A minibinder for the catalytic chain of ferredoxin-thioredoxin reductase

The target is the catalytic chain of chloroplast ferredoxin-thioredoxin reductase, a green plant enzyme that passes electrons from ferredoxin to thioredoxins. Its site combines a helical face, where lysines border hydrophobic residues, with neighboring loops and short helices.

Target sequence: MILQASSFNIAVPLSGSSTGRSRHSHVVRAQGEPSDKSVEIMRKFSEQYARKSGTYFCVDKGVTAVVIKGLADHKDTLGAPLCPCRHYDDKAAEVAQGFWNCPCVPMRERKECHCMLFLTPENDFAGNDQVITLEDIKATTANM

Starting binder, 63 residues: GKEEFRKSYEFEKGWMRDMIEIFKEEIEENRGSEDEEIYRELLKMMKEHLKTFVKVNEKALAQ

Predicted complex (target, then binder):
């Protein structure tokens, strides 16, 4: 399996590379591809916090899976699970401030999760589950 | 005001300490399995989160 390093993000034609390197293809990043360990960490965290806060995952497992992977990516790249559903001008500064580190201040204080990861039972999008398997995460995000 | 800020600060510390205790319990319940390491990482993550929160907010409160 050589999918990881070279074939997926750098399907550069051999003839193209000899003509002079395309500087415009520099945007190849493994964004949204966090380590399996970090995904497992954030999955377990999410399950535990849902139970502690009395909230449920979204009826759409794809939403839950995408957010968990985003938290895992931020844990890998920033050292903290900064909310993945927002734009930030300076992610390192936001991590240091902590307001949007999951579970963010709105979620802790008012149970308002803007990512729809932790939903109160009254929310129309709340499912019945406080668990999500690694297999569900992989299956629902395979085509993303 | 400042008194509401102190109440919010103590509330925030409380939930972080609660999560720390939950992860300590999970470590014991999963001793010897692969999940033990996962919960040890979660415990470390939450302790660092609490430390940063205290550092940032106690400095602000002292001013």
């Amino acid at each position: 399996m050589i999918l990881q390093a070279s074939s997926f993000n750098i399907a550069v034609p051999l003839s193209g590379s000899s003509t002079g390197r395309s500087r415009h293809s520099h945007v190849v990043r493994a964004q949204g591809e966090p380590s399996d360990k970090s995904v497992e960490i954030m999955r377990k965290f999410s399950e535990q916090y849902a139970r502690k806060s009395g909230t449920y995952f979204c009826v759409d497992k794809g939403v839950t899976a995408v957010v968990i992977k985003g938290l895992a990516d931020h844990k890998d790249t920033l050292g903290a699970p900064l909310c993945p559903c927002r734009h930030y001008d300076d992610k390192a500064a936001e991590v240091a401030q902590g307001f949007w580190n999951c579970p963010c201040v709105p979620m802790r204080e008012r149970k308002e999760c803007h990512c729809m990861l932790f939903l109160t039972p009254e929310n129309d999008f709340a499912g019945n589950d406080q668990v999500i398997t690694l297999e569900d995460i992989k299956a629902t995000t395979a085509n993303m | 005001g400042k008194e509401e800020f102190r109440k919010s600060y103590e509330f925030e510390k409380g939930w972080m300490r609660d999560m720390i205790e939950i992860f300590k319990e999970e470590i014991e319940e999963n001793r010897g399995s692969e999940d033990e390491e996962i919960y040890r990482e979660l415990l470390k993550m939450m302790k660092e989160h609490l430390k940063t929160f205290v550092k940032v907010n106690e400095k602000a409160l002292a001013q």

The binder's first helix runs past target F45, Q48, Y49, K52 and R108, while its second lies along target K37, I41 and K44. Each candidate changes the baseline, the best design so far. The structures are modeled rather than measured, so every effect on binding is a prediction.

L42A scores above the starting design and becomes the baseline. In the second helix, leucine rested against target I41, K44 and F45, whereas alanine only grazes I41. Binder V56 gains contact with target Q97, and binder Y39 loses its hydrogen bond to target Q48. Less bulk may let the helix settle more comfortably.

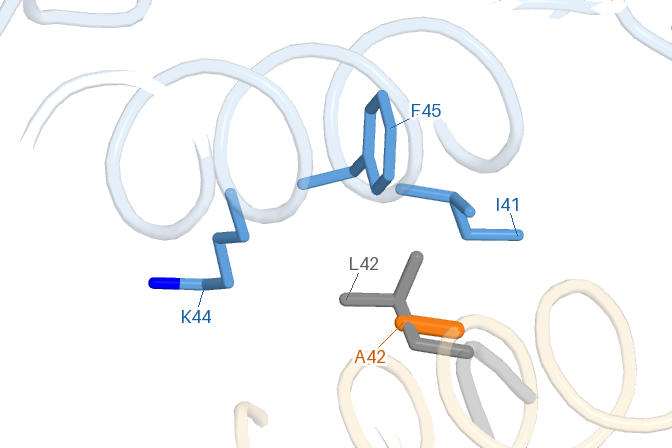
L42A beside target I41, K44 and F45, with the old side chain gray, the new one orange and target residues blue. The close-ups each come from a single predicted structure, whose polar contacts are dashed; the text counts only contacts that most of the models share.

E12S/I38M is predicted to destabilize the complex greatly. In the first helix, serine replaces a salt bridge to target R108 with a hydrogen bond. In the second, methionine keeps target E40 and K44 but loses the contact isoleucine made with I41. Either loss could be responsible.

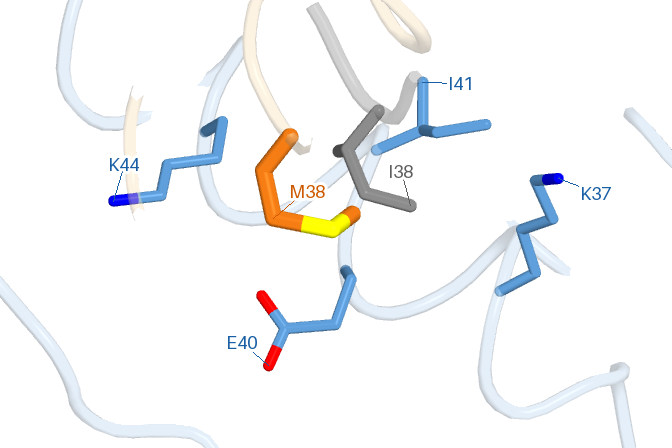
I38M with target K37, E40, I41 and K44.

E41L scores far below the baseline. Leucine lies against target K37 and I41, just as this second-helix glutamate did, so the local contacts explain little. Removing a negative charge near the lysine may matter, as may the hydrogen bond lost between binder E26 and target Q48.

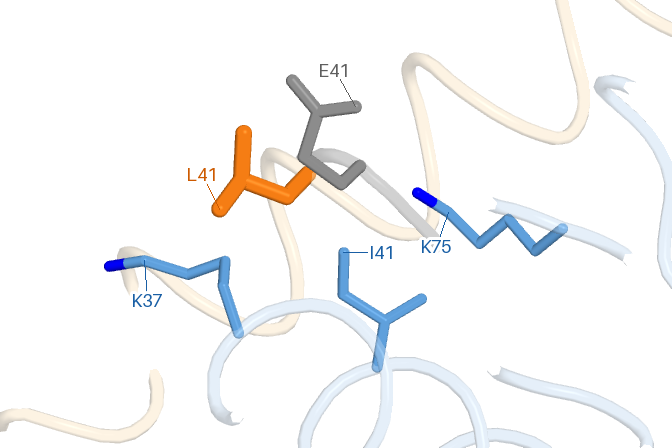
E41L among target K37, I41 and K75.

E12H is predicted to boost binding and joins L42A in the baseline. Histidine gives up the salt bridge to target R108, but hydrogen bonds to both R108 and E109 and reaches V105. Binder F11 also comes against target R108. A neutral polar ring plausibly suits these opposite charges better than an acid, which attracts one and repels the other.

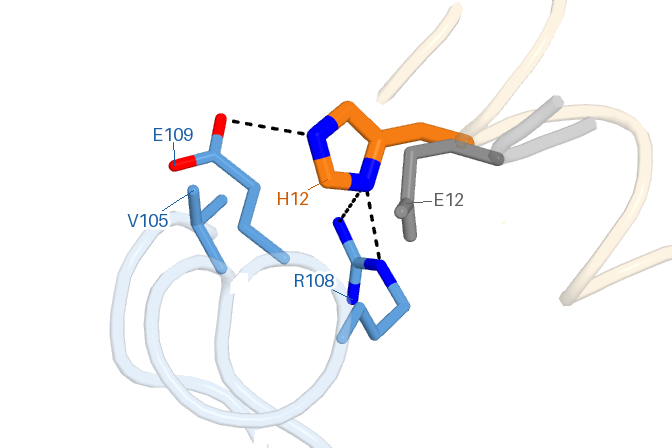
E12H facing target V105, R108 and E109.

With A42Y, binding is predicted to diminish sharply. Tyrosine presses against target I41 and F45, where alanine made almost no contact, while binder W15 and D18 lose their packing against target K52. Since alanine also outranks leucine, I suspect that bulk here shifts the binder at the first helix's expense.

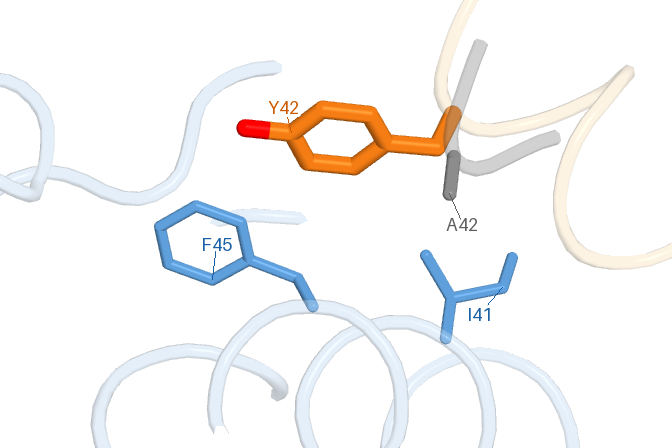
A42Y next to target I41 and F45.

E26N/E37Y scores about level with the baseline and is not kept. The shorter asparagine in the first helix loses glutamate's hydrogen bond to target Q48. In the second helix, tyrosine trades a salt bridge with target K37 for a hydrogen bond and packing. Both changes may be harmless, or they may offset each other.

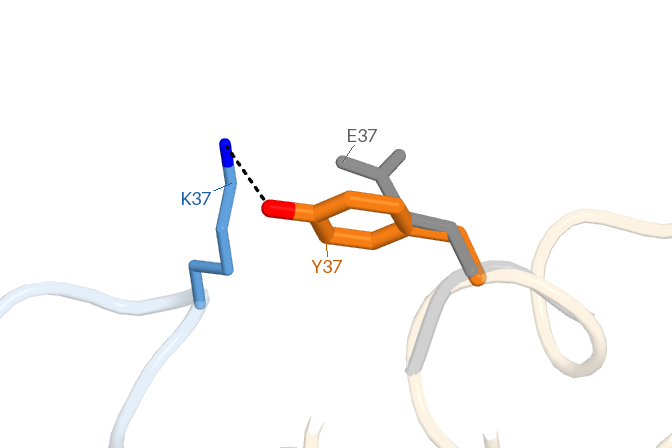
E37Y alongside target K37.

F23Y is predicted to destabilize the complex severely. This first-helix phenylalanine sits against target F45 and Q48, but tyrosine only skims them, and binder F11 loses target R108. The added hydroxyl probably fits poorly in a snug, largely nonpolar spot, where it would need both room and a hydrogen-bonding partner.

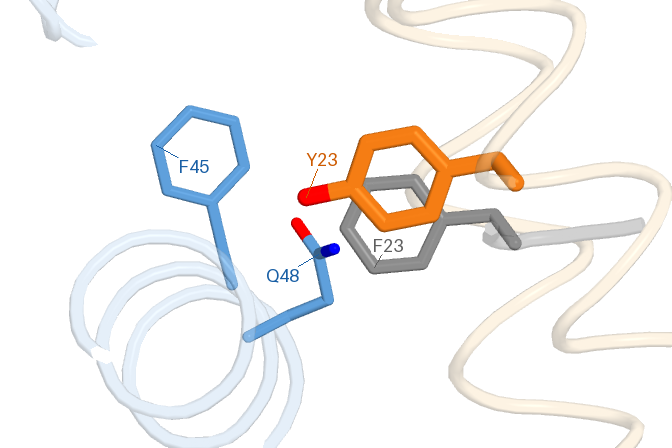
F23Y with target F45 and Q48.

H12D scores below the baseline. Aspartate restores a salt bridge to target R108, but loses V105 and puts a negative charge near E109, to which histidine had hydrogen bonded. That supports the idea that this position must accommodate both charged neighbors.

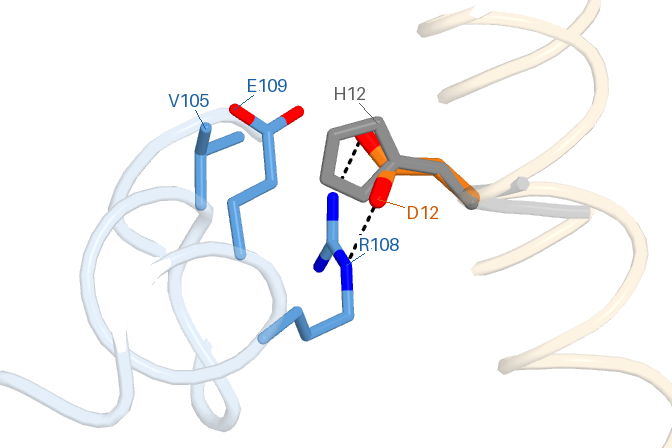
H12D near target V105, R108 and E109.

F11E is predicted to diminish binding greatly. The first-helix ring lay against target R108, whereas glutamate finds no lasting partner, and binder H12 loses its hydrogen bond to target E109. From this position, the arginine seems better served by a flat aromatic surface than by an opposite charge.

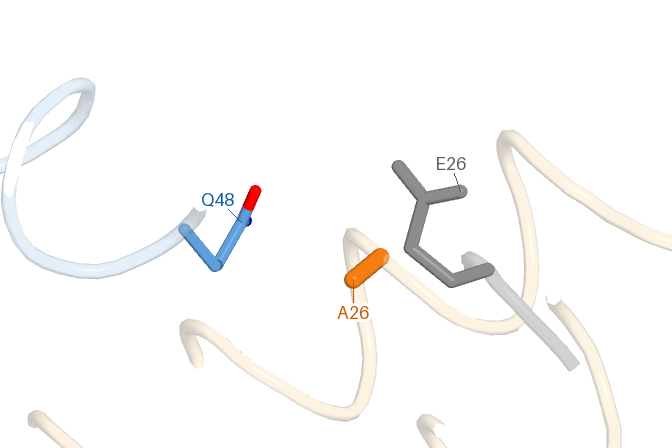
F11E beside target R108 and E109.

E26A leaves predicted binding essentially unchanged, and the baseline stands. Alanine still touches target Q48 but cannot make glutamate's hydrogen bond. That bond appears dispensable, although other shifts along the first helix, including new contacts with target F99, could be compensating.

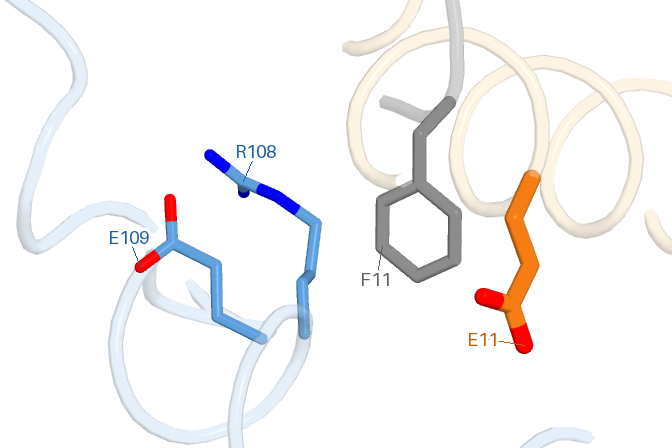
E26A next to target Q48.

E37F scores far below the baseline. Phenylalanine leans on target K37 but forfeits the salt bridge. Tyrosine, tolerated here alongside E26N, could still hydrogen bond to that lysine, which suggests that its charged tip needs a polar partner.

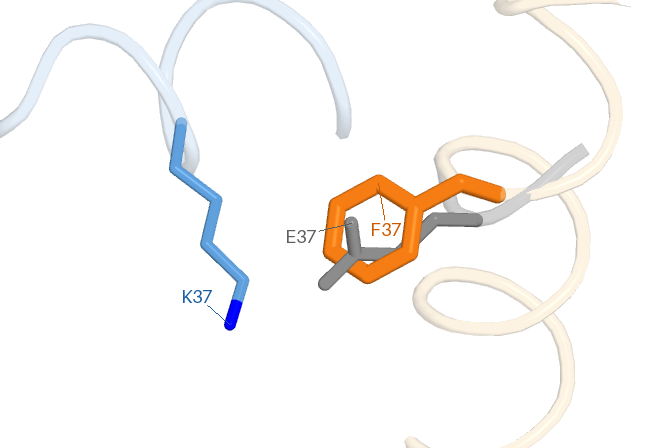
E37F with target K37.

T52D is predicted to destabilize the complex strongly. This second-helix threonine only brushes target V95, A96, Q97 and G98, and aspartate holds no steady contact. Binder H49 also loses its hydrogen bond to the backbone of target C102. Such light contacts hardly explain so large an effect, though a charge may be costly to accommodate here.

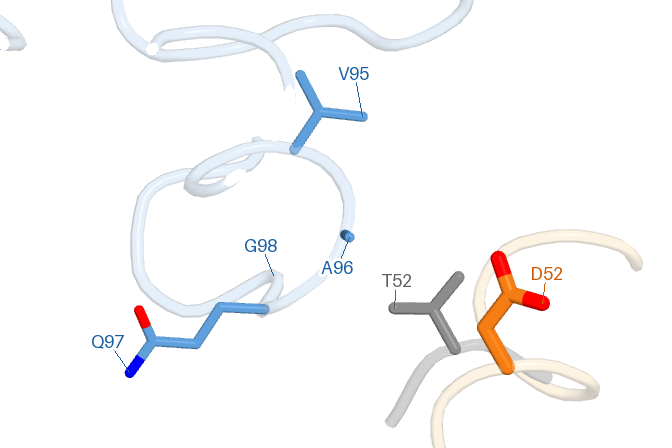
T52D by target V95, A96, Q97 and G98.

The candidate H12R/W15Q scores far below the baseline. Arginine forms a salt bridge with target E109 but loses R108. A turn along the first helix, tryptophan spanned target Y49, K52, S53 and R108, of which glutamine retains only R108. Losing that broad ring is a likely cost, but the two changes cannot be separated.

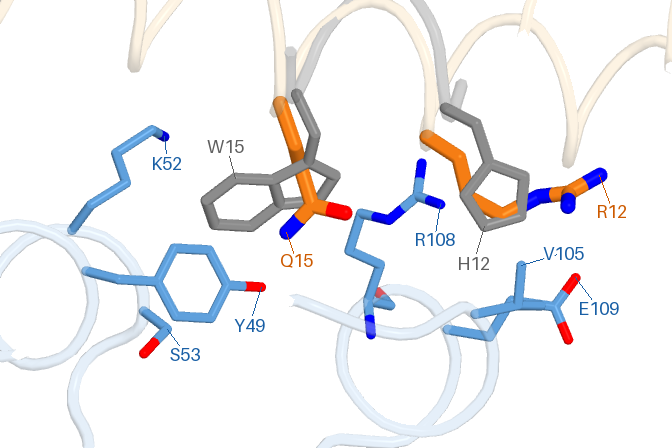
H12R/W15Q with target Y49, K52, S53, V105, R108 and E109.

For F11D/Y39E, the prediction is greatly diminished binding. It replaces the binder's rings against target R108 and, from the second helix, K44 with acids. The complex can no longer be modeled reliably, so the new contacts are unknown. The outcome echoes F11E, although Y39E may contribute too.

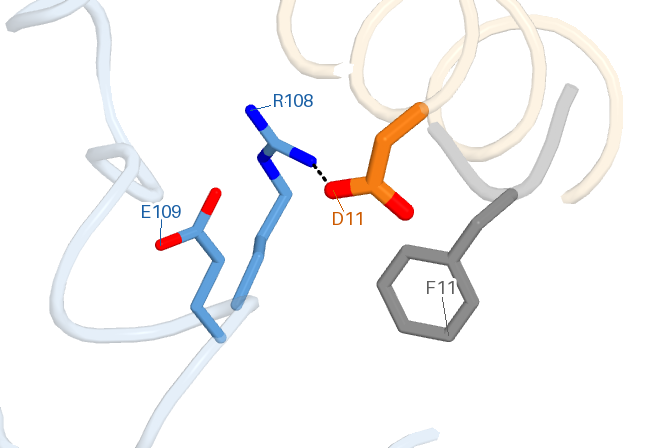
F11D near target R108 and E109.

I38M/Y39N also scores far below the baseline. Isoleucine covered target E40, I41 and K44, with tyrosine flanking K44, and the changed binder has no trustworthy placement. Both candidates containing I38M fare badly, hinting that isoleucine's branched shape matters, but neither isolates it.

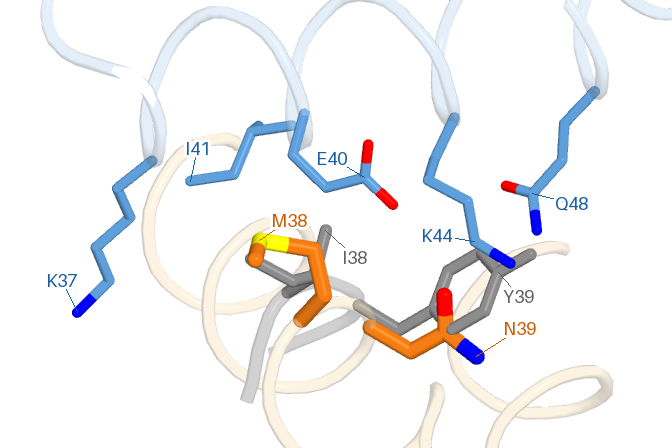
I38M/Y39N among target K37, E40, I41, K44 and Q48.

F11I/M19V is predicted to destabilize the complex severely. In the first helix, phenylalanine met target R108, and methionine stretched across target F45, Q48, Y49 and K52. How this candidate would sit is uncertain. Both replacements have less reach and branch near the backbone, which could spoil the fit or the helix itself.

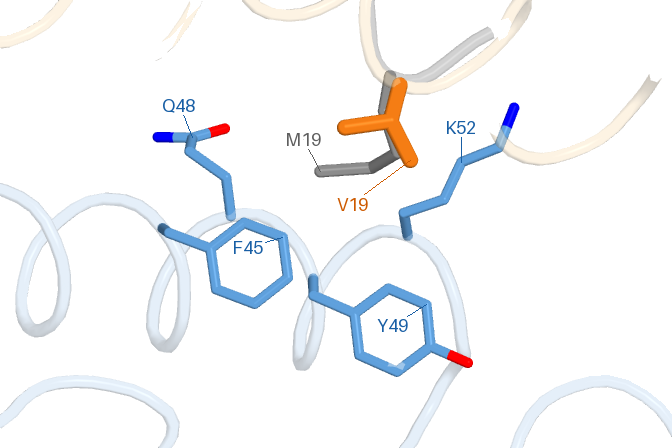
M19V facing target F45, Q48, Y49 and K52.

E26Q/M46E is predicted to stabilize the complex, and both changes are carried forward. Glutamine stays against target Q48 without glutamate's hydrogen bond, while binder Y39 regains its own bond to that residue. In the second helix, methionine's contact with target F45 gives way to a glutamate that only grazes F45 and P103. Binder H49 switches its hydrogen bond from the target's C102 backbone to R108. The benefit may lie in these rearrangements, and neither change can be credited alone.

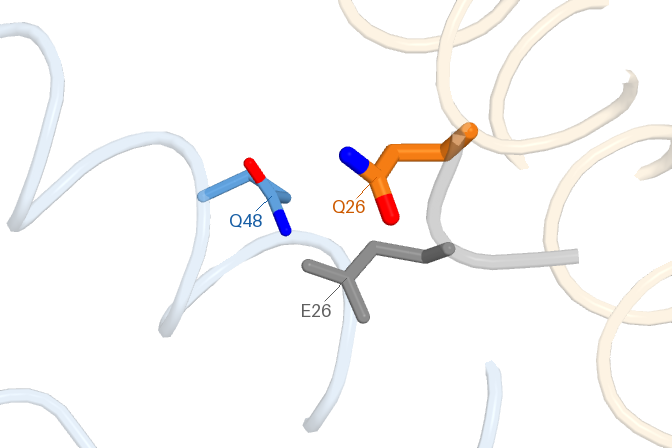
E26Q beside target Q48.

H12N scores about the same as this baseline, so histidine stays. Asparagine no longer reaches target I10 or V105, but preserves the hydrogen bonds to R108 and E109. Bridging that pair therefore seems more important than having a ring.

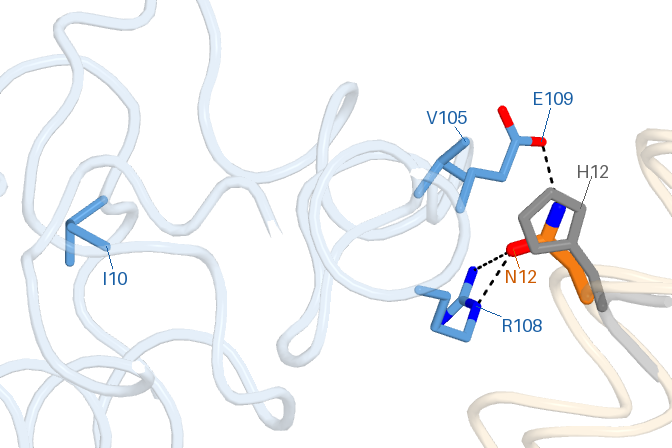
H12N with target I10, V105, R108 and E109.

The best design carries E12H/E26Q/L42A/M46E. It scores far above the start, and its interface is modeled with confidence.

Final sequence: GKEEFRKSYEFHKGWMRDMIEIFKEQIEENRGSEDEEIYREALKMEKEHLKTFVKVNEKALAQ

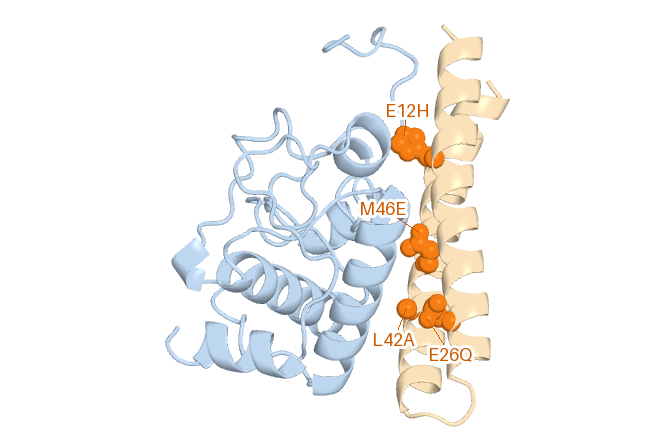
The whole final complex, with the target pale blue, the binder pale orange and the side chains of E12H/E26Q/L42A/M46E as orange spheres.

The predictions favor a first helix with broad nonpolar side chains: binder F11 against target R108, binder F23 against target F45 and Q48, and probably binder W15 and M19 around target Y49 and K52, though those two were changed only in pairs. Binder position 12 does best with histidine or asparagine, able to hydrogen bond to both target R108 and E109. Position 26 is permissive, with glutamine favored in combination with glutamate at 46.

On the binder's second helix, they favor a small residue at 42, a polar partner for target K37 at 37, glutamate at 41 and threonine at 52. Paired changes also argue for keeping binder I38 and Y39 against target K44. The choices to avoid are bulk at binder position 42, a hydroxyl on the ring at 23, acids at 11, 12 or 52, and purely hydrophobic replacements for the glutamates facing target K37.